# Shaping a minibinder against a COX assembly protein

The starting design is a 77-residue minibinder with three helices, set against the COX assembly mitochondrial protein from Aculeata.

Target sequence: MRIMTKTEMTVPWKGGPHDLGDPDDKSLRKVEKDVLIPQIMRDRAKTEKCVQEVEEFTECCKKTYILMPFQCKAQNTALVDCLTKWYNDSTFQEECKEQYLNERSQYRRTGIPQRSKFSRMQSNT

Starting design: QEEEEDSGASTIFLIFLEYQLIKRFIEIYKYVEENDDPEDAAEAMKFAREKAIEALIIFEKNGGGPDAYYKIYLLII

A model of the two together, with the target as the first chain:
Amino acid sequence: MRIMTKTEMTVPWKGGPHDLGDPDDKSLRKVEKDVLIPQIMRDRAKTEKCVQEVEEFTECCKKTYILMPFQCKAQNTALVDCLTKWYNDSTFQEECKEQYLNERSQYRRTGIPQRSKFSRMQSNT
Amino acid sequence: QEEEEDSGASTIFLIFLEYQLIKRFIEIYKYVEENDDPEDAAEAMKFAREKAIEALIIFEKNGGGPDAYYKIYLLII
């Protein structure tokens, strides 16, 4: 919901085809920078960059669930370190920003939510 | 007994998980308090609600058992 200011509504294309905002705008609101994009970064780091660390932590938790806080500390540290590395990687940050902007642009063009990972998972299963 | 040791280890992990959840929600609440734009505040609260619902779904799918704890941890980190 980036383009919801009165000044941006004075040009027909600034409100976009569904009045959801300008699909071509590349600016980011504070909540998009500080909450939404960081979530994409966390999710992609877990599924794309730190896959082995997630798997090793998960297997440890399954094997040692009674003693998990003591025996999986090393695996947790490796996982947190990997996530922190990618969270601070400027190239990765830019990739996730562009993903968000593309998904927002598609939503503004079509009116169809693109992010709905939670909604799609919940509604279909 | 395994149940007693399991209860002790599970309690420690529950405290750690609660700490991580509280920390995440505090970040969102700070955002709401510091943001004069009602649309940004509403989006932040929607995000927090969605994460909480995801955690509850994970908890229910795993019968509230020990698998739920590490899966919710993975969701929030």
């Amino acid at each position: 919901m980036r383009i919801m200011t009165k000044t941006e509504m004075t040009v027909p294309w600034k409100g976009g085809p569904h009045d959801l905002g300008d699909p071509d705008d590349k600016s980011l609101r504070k909540v998009e920078k500080d909450v939404l994009i960081p979530q994409i970064m966390r999710d992609r780091a877990k599924t794309e960059k730190c896959v082995q660390e997630v798997e090793e932590f998960t297997e440890c938790c399954k094997k040692t669930y009674i003693l998990m806080p003591f025996q999986c500390k090393a695996q947790n540290t490796a996982l947190v370190d990997c996530l922190t590395k990618w969270y601070n990687d400027s190239t990765f940050q830019e990739e996730c920003k562009e993903q968000y902007l593309n998904e927002r642009s598609q939503y503004r063009r079509t009116g169809i939510p693109q992010r709905s990972k939670f909604s799609r998972m919940q509604s279909n299963t | 007994q395994e149940e007693e040791e399991d209860s002790g280890a599970s309690t420690i992990f529950l405290i750690f998980l609660e700490y991580q959840l509280i920390k995440r929600f505090i970040e969102i609440y700070k955002y709401v308090e510091e943001n004069d734009d009602p649309e940004d505040a509403a989006e932040a609260m929607k995000f927090a609600r969605e994460k909480a619902i995801e955690a509850l779904i994970i908890f229910e799918k795993n019968g509230g058992g020990p698998d739920a704890y590490y899966k919710i941890y993975l969701l929030i980190i």

Binder helices 1 and 2 meet the target's R29 to Q39 stretch through Y31, D40 and F47, while the early part of helix 1 rests on the target's Y65 to P69 loop. Helix 3 lays Y70, Y73 and L74 against the target helix bearing F57, and the binder's final residues offer backbone hydrogen bonds to target R42 and K46.

All structures and changes in binding here are computed from modelled interfaces, and none is measured. Each candidate adds several swaps to the working design, the best so far, so an outcome belongs to the whole set.

## The aromatic contacts and their neighbours

The first candidate, R24E/E39A/Y73L, is predicted to bind worse. On helix 1, R24 lies against target R42 despite their like charges, whereas glutamate finds no lasting partner. Position 39 on helix 2 only grazes target R29 either way. On helix 3, leucine keeps the contact with target F57 but cannot make the tyrosine's hydrogen bond to target N76, a plausible cost. The starting design stays.

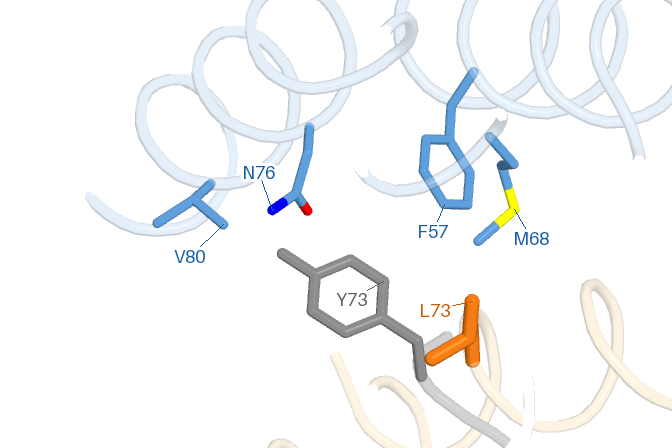
Y73L beside target F57, M68, N76 and V80, with the old side chain gray, the new one orange and target residues blue. Here and below, any dashes link polar atoms that lie close in one sampled model; the text goes by what most predictions agree on, which may be fewer bonds.

Y31R/F47Y is predicted to be neutral. Y31 on helix 1 covers target K30, V31, D34 and V35 and hydrogen-bonds to the backbone there; arginine trades this for a salt bridge and packing with D34 alone. On helix 2, Y47 retains the phenylalanine's contacts with target V35, L36 and Q39 and adds a hydrogen bond to Q39. Gains and losses may cancel, and neither swap is kept.

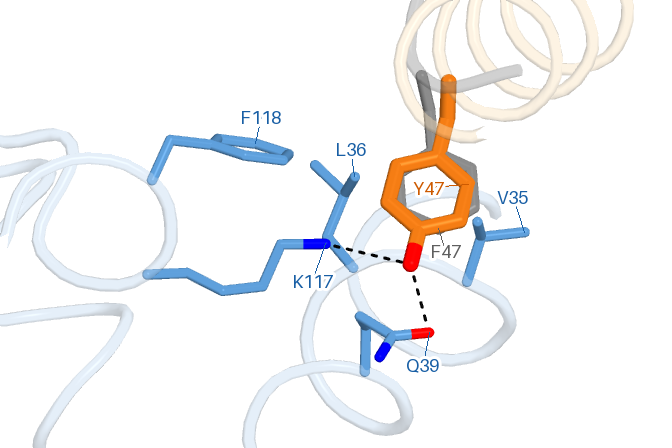
F47Y with target V35, L36, Q39, K117 and F118.

With S10K/Y31F, computed binding goes up. Position 10 on helix 1 has no lasting target contact before or after. F31 gives up the tyrosine's hydrogen bonding but covers the same target patch, suggesting that the ring matters more than its hydroxyl. Binder I76 also gains a backbone hydrogen bond to target R42. Both swaps enter the working design.

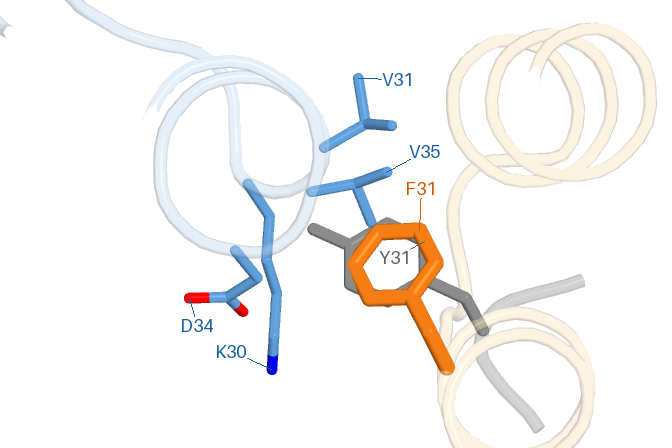
Y31F against target K30, V31, D34 and V35.

D40N/F47P/Y70F ranks lower and is set aside. On helix 2, N40 reduces a salt bridge with target R29 to a hydrogen bond and leaves target V31. P47 loses target V35, and proline may also distort the helix. F70 on helix 3 keeps target T58, C61 and K62 and adds M68. The whole binder shifts, losing the I76 bond to target R42, so the cause is hard to localize.

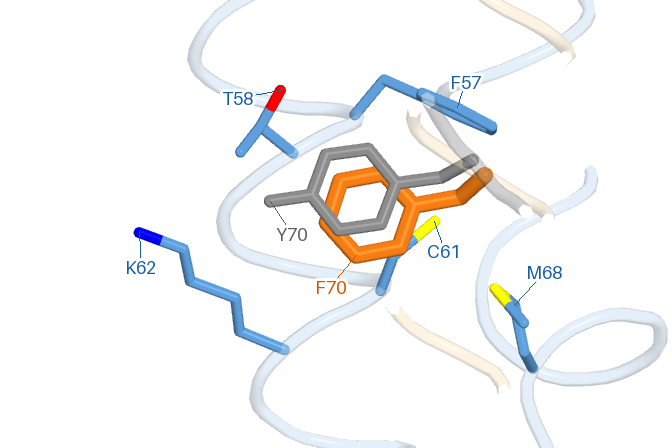
Y70F among target F57, T58, C61, K62 and M68.

K10R/Y73L is predicted to be deleterious. R10 merely brushes target Y65, where lysine had no steady partner. L73 touches target F57 and M68 but again loses the hydrogen bond and packing with target N76. That recurring loss suggests that the site suits a ring with a polar tip, and Y73 stays.

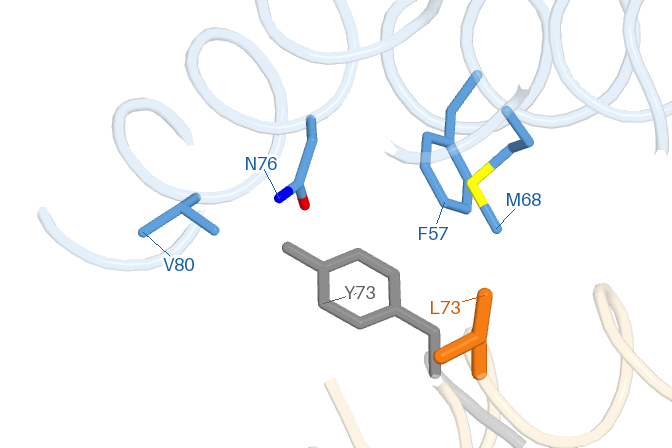
Y73L near target F57, M68, N76 and V80.

For R24S/F31I/L75K, computed binding goes down. In the working design, R24 hydrogen-bonds to target Q39 and lies against R42; the short serine reaches neither. I31 touches the same target residues as the ring it replaces. K75 on helix 3 makes a backbone hydrogen bond to target K46, but binder I76 loses its bond to R42. The lost polar contacts may explain the decline, and the set is dropped.

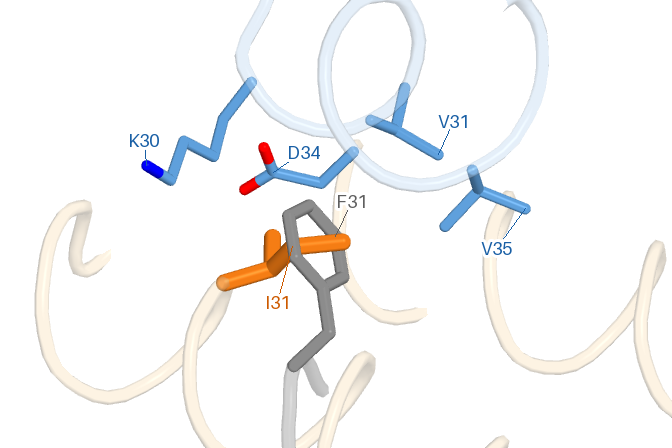
F31I beside target K30, V31, D34 and V35.

F47S/I76E also ranks lower. Serine is too small to cover target V35, L36 and Q39 as F47 does, probably leaving nonpolar surface exposed. E76, at the end of helix 3, forms no salt bridge with nearby target R42, and the backbone bonds from binder positions 76 and 77 to that arginine both vanish. Neither swap is kept.

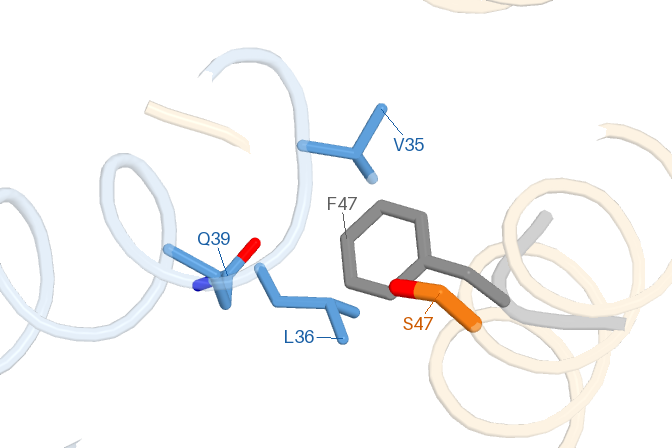
F47S facing target V35, L36 and Q39.

## Helix 3 and the flanking contacts

R24E/P66F/Y70N is predicted to bind worse. E24 only skims target Q39 and R42, losing the arginine's hydrogen bond to Q39. On helix 3, F66 extends the proline's contact with target Y65 to C61 and K62. N70, however, exchanges broad packing on target T58, C61 and K62 for a hydrogen bond to T58, which may be poor compensation for a ring. The working design stands.

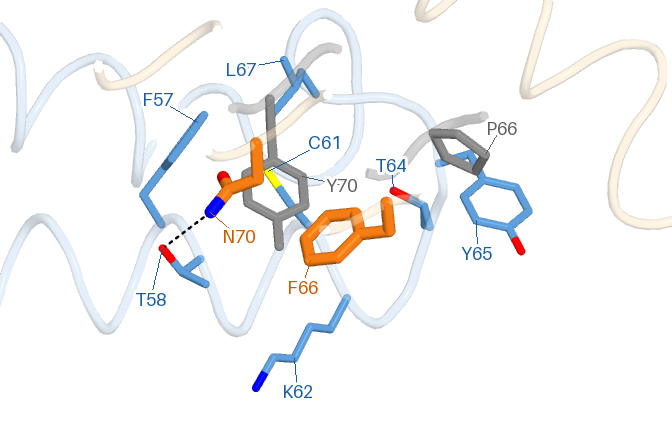
Y70N and P66F near target F57, T58, C61, K62 and Y65.

Computed binding falls with K10L/F47Y/Y73I. L10 gains packing on target I66, and Y47 holds its patch while hydrogen-bonding to target R42. Yet I73, like leucine, touches target F57 and M68 and abandons N76. Binder R24 also loses its bond to target Q39, and positions 76 and 77 lose theirs to R42. The new contacts apparently cannot repay these losses, so nothing carries forward.

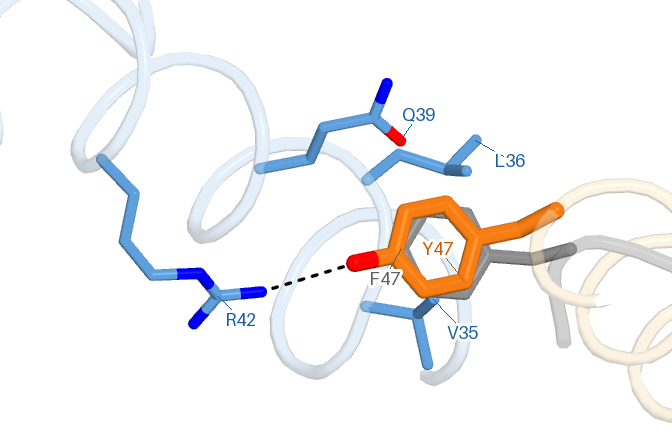
F47Y with target V35, L36, Q39 and R42.

F31M/D40N/L75V is predicted to be deleterious and is discarded. Flexible methionine retains only target V35 from the patch under F31. N40 still touches target R29, but without the salt bridge or the contact with target V31. V75 gains a backbone bond to target K46. The thinner coverage around target R29 and V31 is a likely cost.

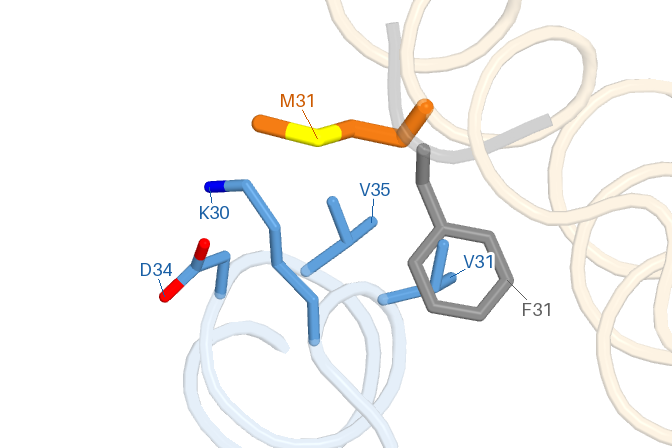
F31M near target K30, V31, D34 and V35, with the old binder laid onto the new pose.

I12L/F16Q/L74P ranks far lower and is dropped. No reliable binding arrangement emerges, so the new contacts are unknown. In the working design, I12 and F16 on helix 1 rest on target F70 and P69 respectively, while L74 packs against target F57 and bonds to K46 through its backbone. Proline lacks a backbone NH and could disrupt helix 3, though losing the ring at 16 may matter too.

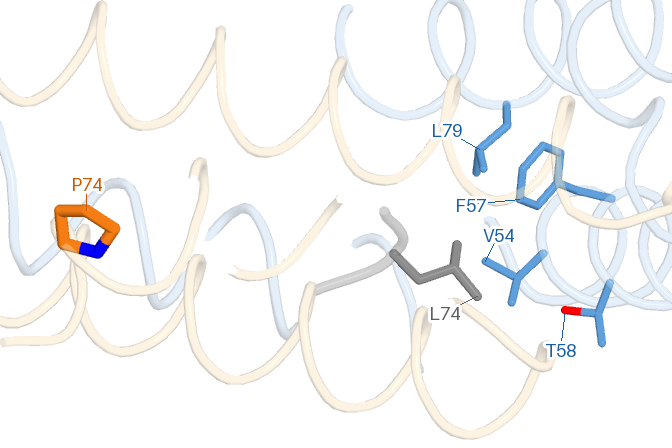
L74P near target V54, F57, T58 and L79, with the variant laid onto the earlier design's pose.

## Helix 1 and the target loop

D6E/F16W/Y29I, all on helix 1, is predicted to be beneficial. The longer E6 settles against target I66, which aspartate only grazed. W16 moves from the phenylalanine's contact with target P69 to M68 and N76, plausibly using its larger ring to fill more space. Position 29 stays clear of the target, and binder E54 and I57 newly touch target M121. This becomes the working design.

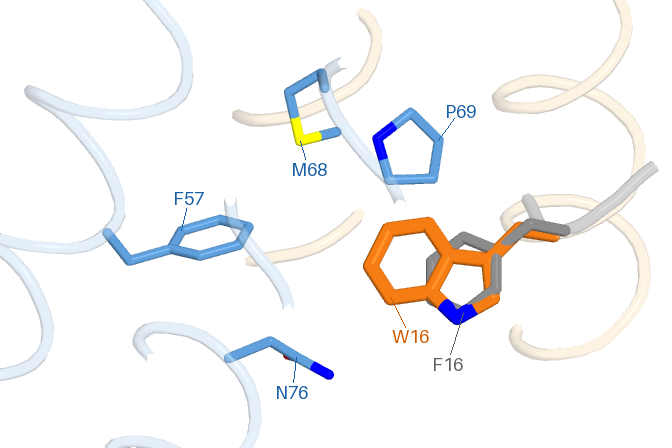
F16W among target F57, M68, P69 and N76.

F13Q/I15L/I26D is predicted to bind better. F13 lay on target M68 and P69; glutamine packs along Y65, I66 and M68 and hydrogen-bonds to the Y65 backbone. An amide suits a loop, whose backbone groups are often free to accept a partner. Positions 15 and 26, also on helix 1, make no lasting target contact in either form, but binder E54 gains a salt bridge with target R120. All three swaps carry forward.

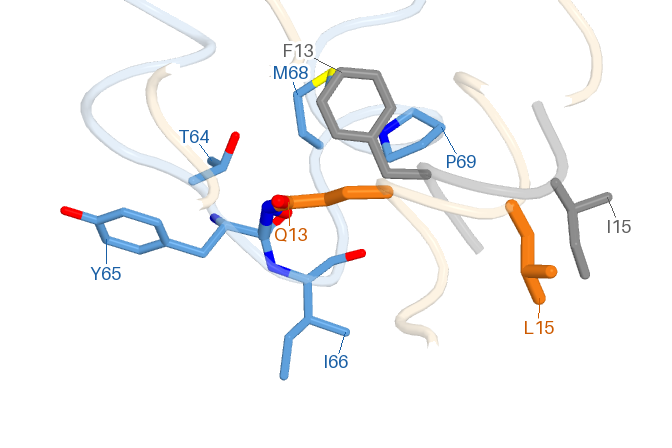
F13Q and I15L near target T64, Y65, I66, M68 and P69.

With Q13M/K51Y/E54W, computed binding goes down. M13 packs on target I66, M68 and P69 but loses the bond to Y65. On helix 2, Y51 leaves target Q39 for F118, and W54 trades the R120 salt bridge and M121 contact for target F118 and Q122. The added packing seems not to replace the polar pairings, and the set is not kept.

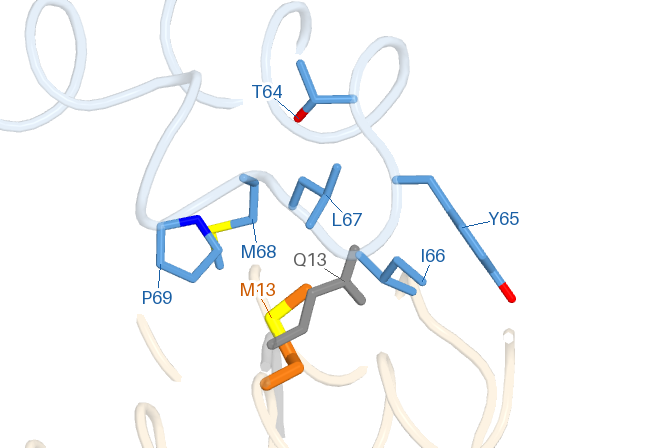
Q13M along the target stretch from T64 to P69.

## The C-terminal end and helix 2

Y70T/I76K is predicted to bind far worse and is discarded. The model cannot place this binder with confidence. Threonine is much smaller than the ring covering target T58, C61 and K62, and lysine puts a positive charge where I76 bonds through its backbone to target R42. Either could plausibly unsettle helix 3.

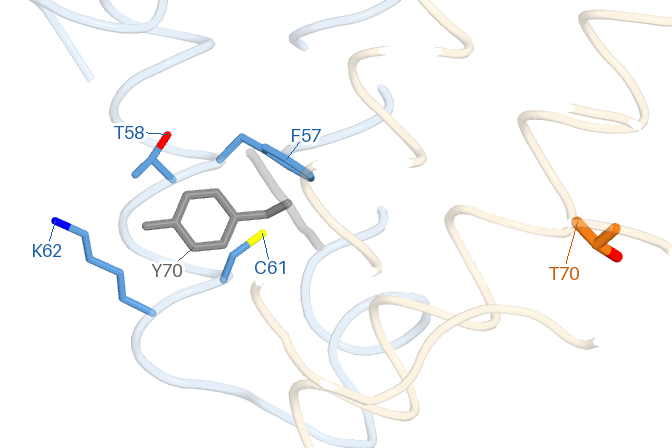
Y70T near target F57, T58, C61 and K62, with the variant laid onto the earlier design's pose.

D37Q/Y70W/L74W ranks far lower, again without a trustworthy arrangement. D37 sits in a binder loop with no steady target contact. Y70 and L74 lie a turn apart against the target surface running from V54 to K62, so two tryptophans may simply overcrowd it. The working design is unchanged.

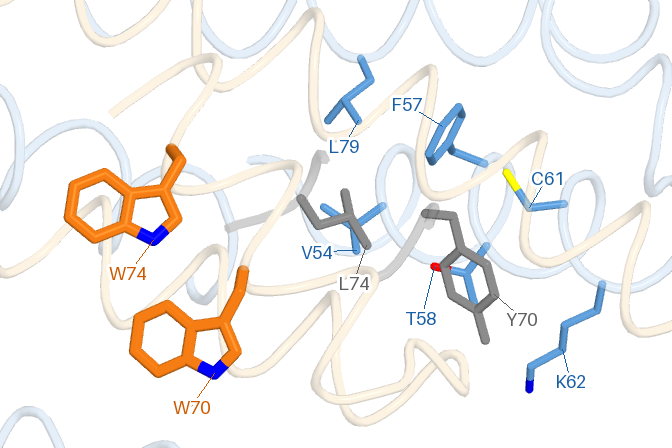
L74W and Y70W near target V54, F57, T58, C61, K62 and L79, with the variant laid onto the earlier design's pose.

Computed binding rises with N35S/K51L/E54D/I77V. In the loop after helix 1, S35 gives up a faint contact with target K30. L51 leaves target Q39 but removes a positive charge near target R120, while D54 keeps the salt bridge to R120 and loses M121. Terminal V77 retains target L83 and the backbone bond to R42, losing L79. Relief of charge repulsion may help, though the contacts do not clearly explain the gain. All four swaps are adopted.

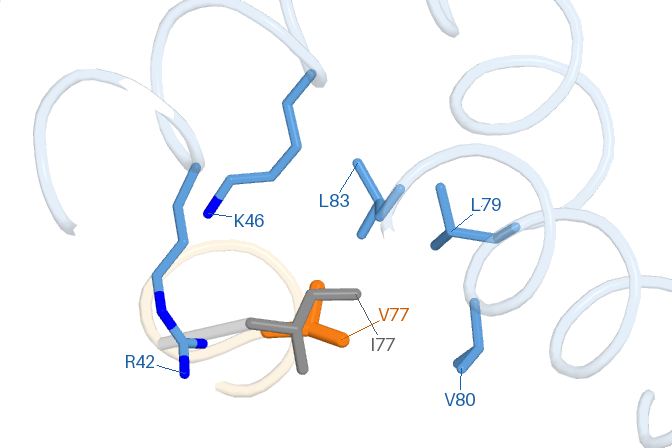
I77V beside target R42, K46, L79, V80 and L83.

E6R/L74M/I76V is predicted to be neutral. R6 loses the glutamate's light touch on target Y65. M74 keeps the leucine's contacts and adds packing on target K46 and L79, while V76 preserves the backbone bond to target R42. Binder L75, however, loses its bond to K46. These modest hydrophobic replacements appear tolerated, but none is kept.

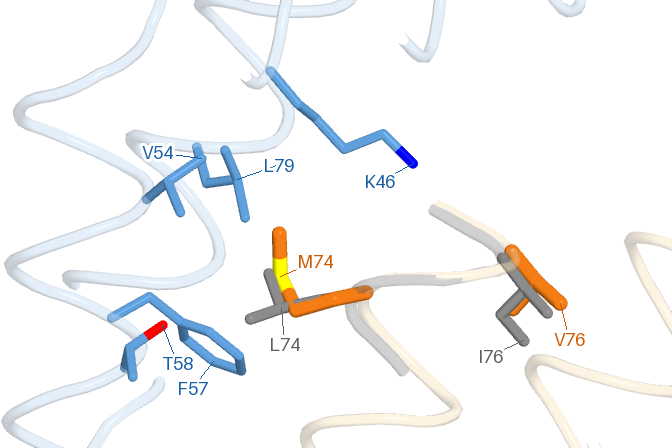
L74M and I76V near target K46, V54, F57, T58 and L79.

## The whole interface

The best design carries S10K/Y31F, D6E/F16W/Y29I, F13Q/I15L/I26D and N35S/K51L/E54D/I77V. It ranks far higher than the starting design, and its interface is predicted with confidence.

Final design: QEEEEESGAKTIQLLWLEYQLIKRFDEIIKFVEESDDPEDAAEAMKFARELAIDALIIFEKNGGGPDAYYKIYLLIV

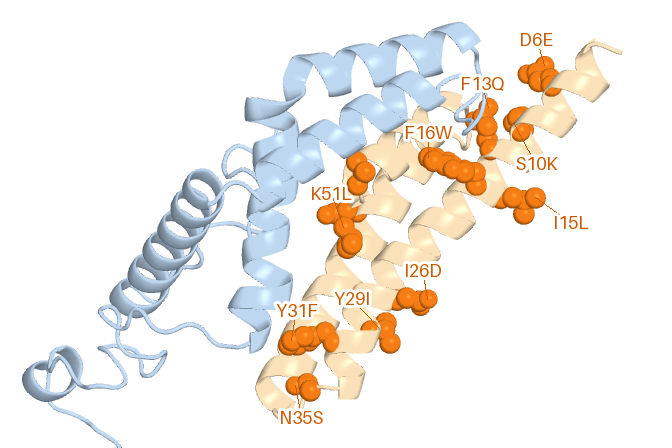
The final complex, with the target pale blue, the binder pale orange and side chains that differ from the start shown as orange spheres.

Because swaps always come in groups, preferences at single positions remain inferences. The predictions favor aromatic rings at binder positions 31 and 47, covering the target from K30 to Q39. On helix 3 they favor Y70 against target T58, C61 and K62, Y73 reaching both target F57 and N76, and leucine or methionine at 74. Small hydrophobic residues at 76 and 77 accompany the backbone bonds to target R42.

At the target loop, the predictions favor Q13 bonding to the Y65 backbone and a large ring at 16, which ends up on target P69. Binder R24 pairs with target Q39, and acidic residues meet the target's arginines: E27 with R42, D40 with R29 and D54 with R120.

The changes to avoid, by these predictions, are proline in the contacting helices, small side chains at 47 or 70, aliphatic residues at 73, paired tryptophans at 70 and 74, a charge at 76, and loss of R24 or of the acids at 40 and 54.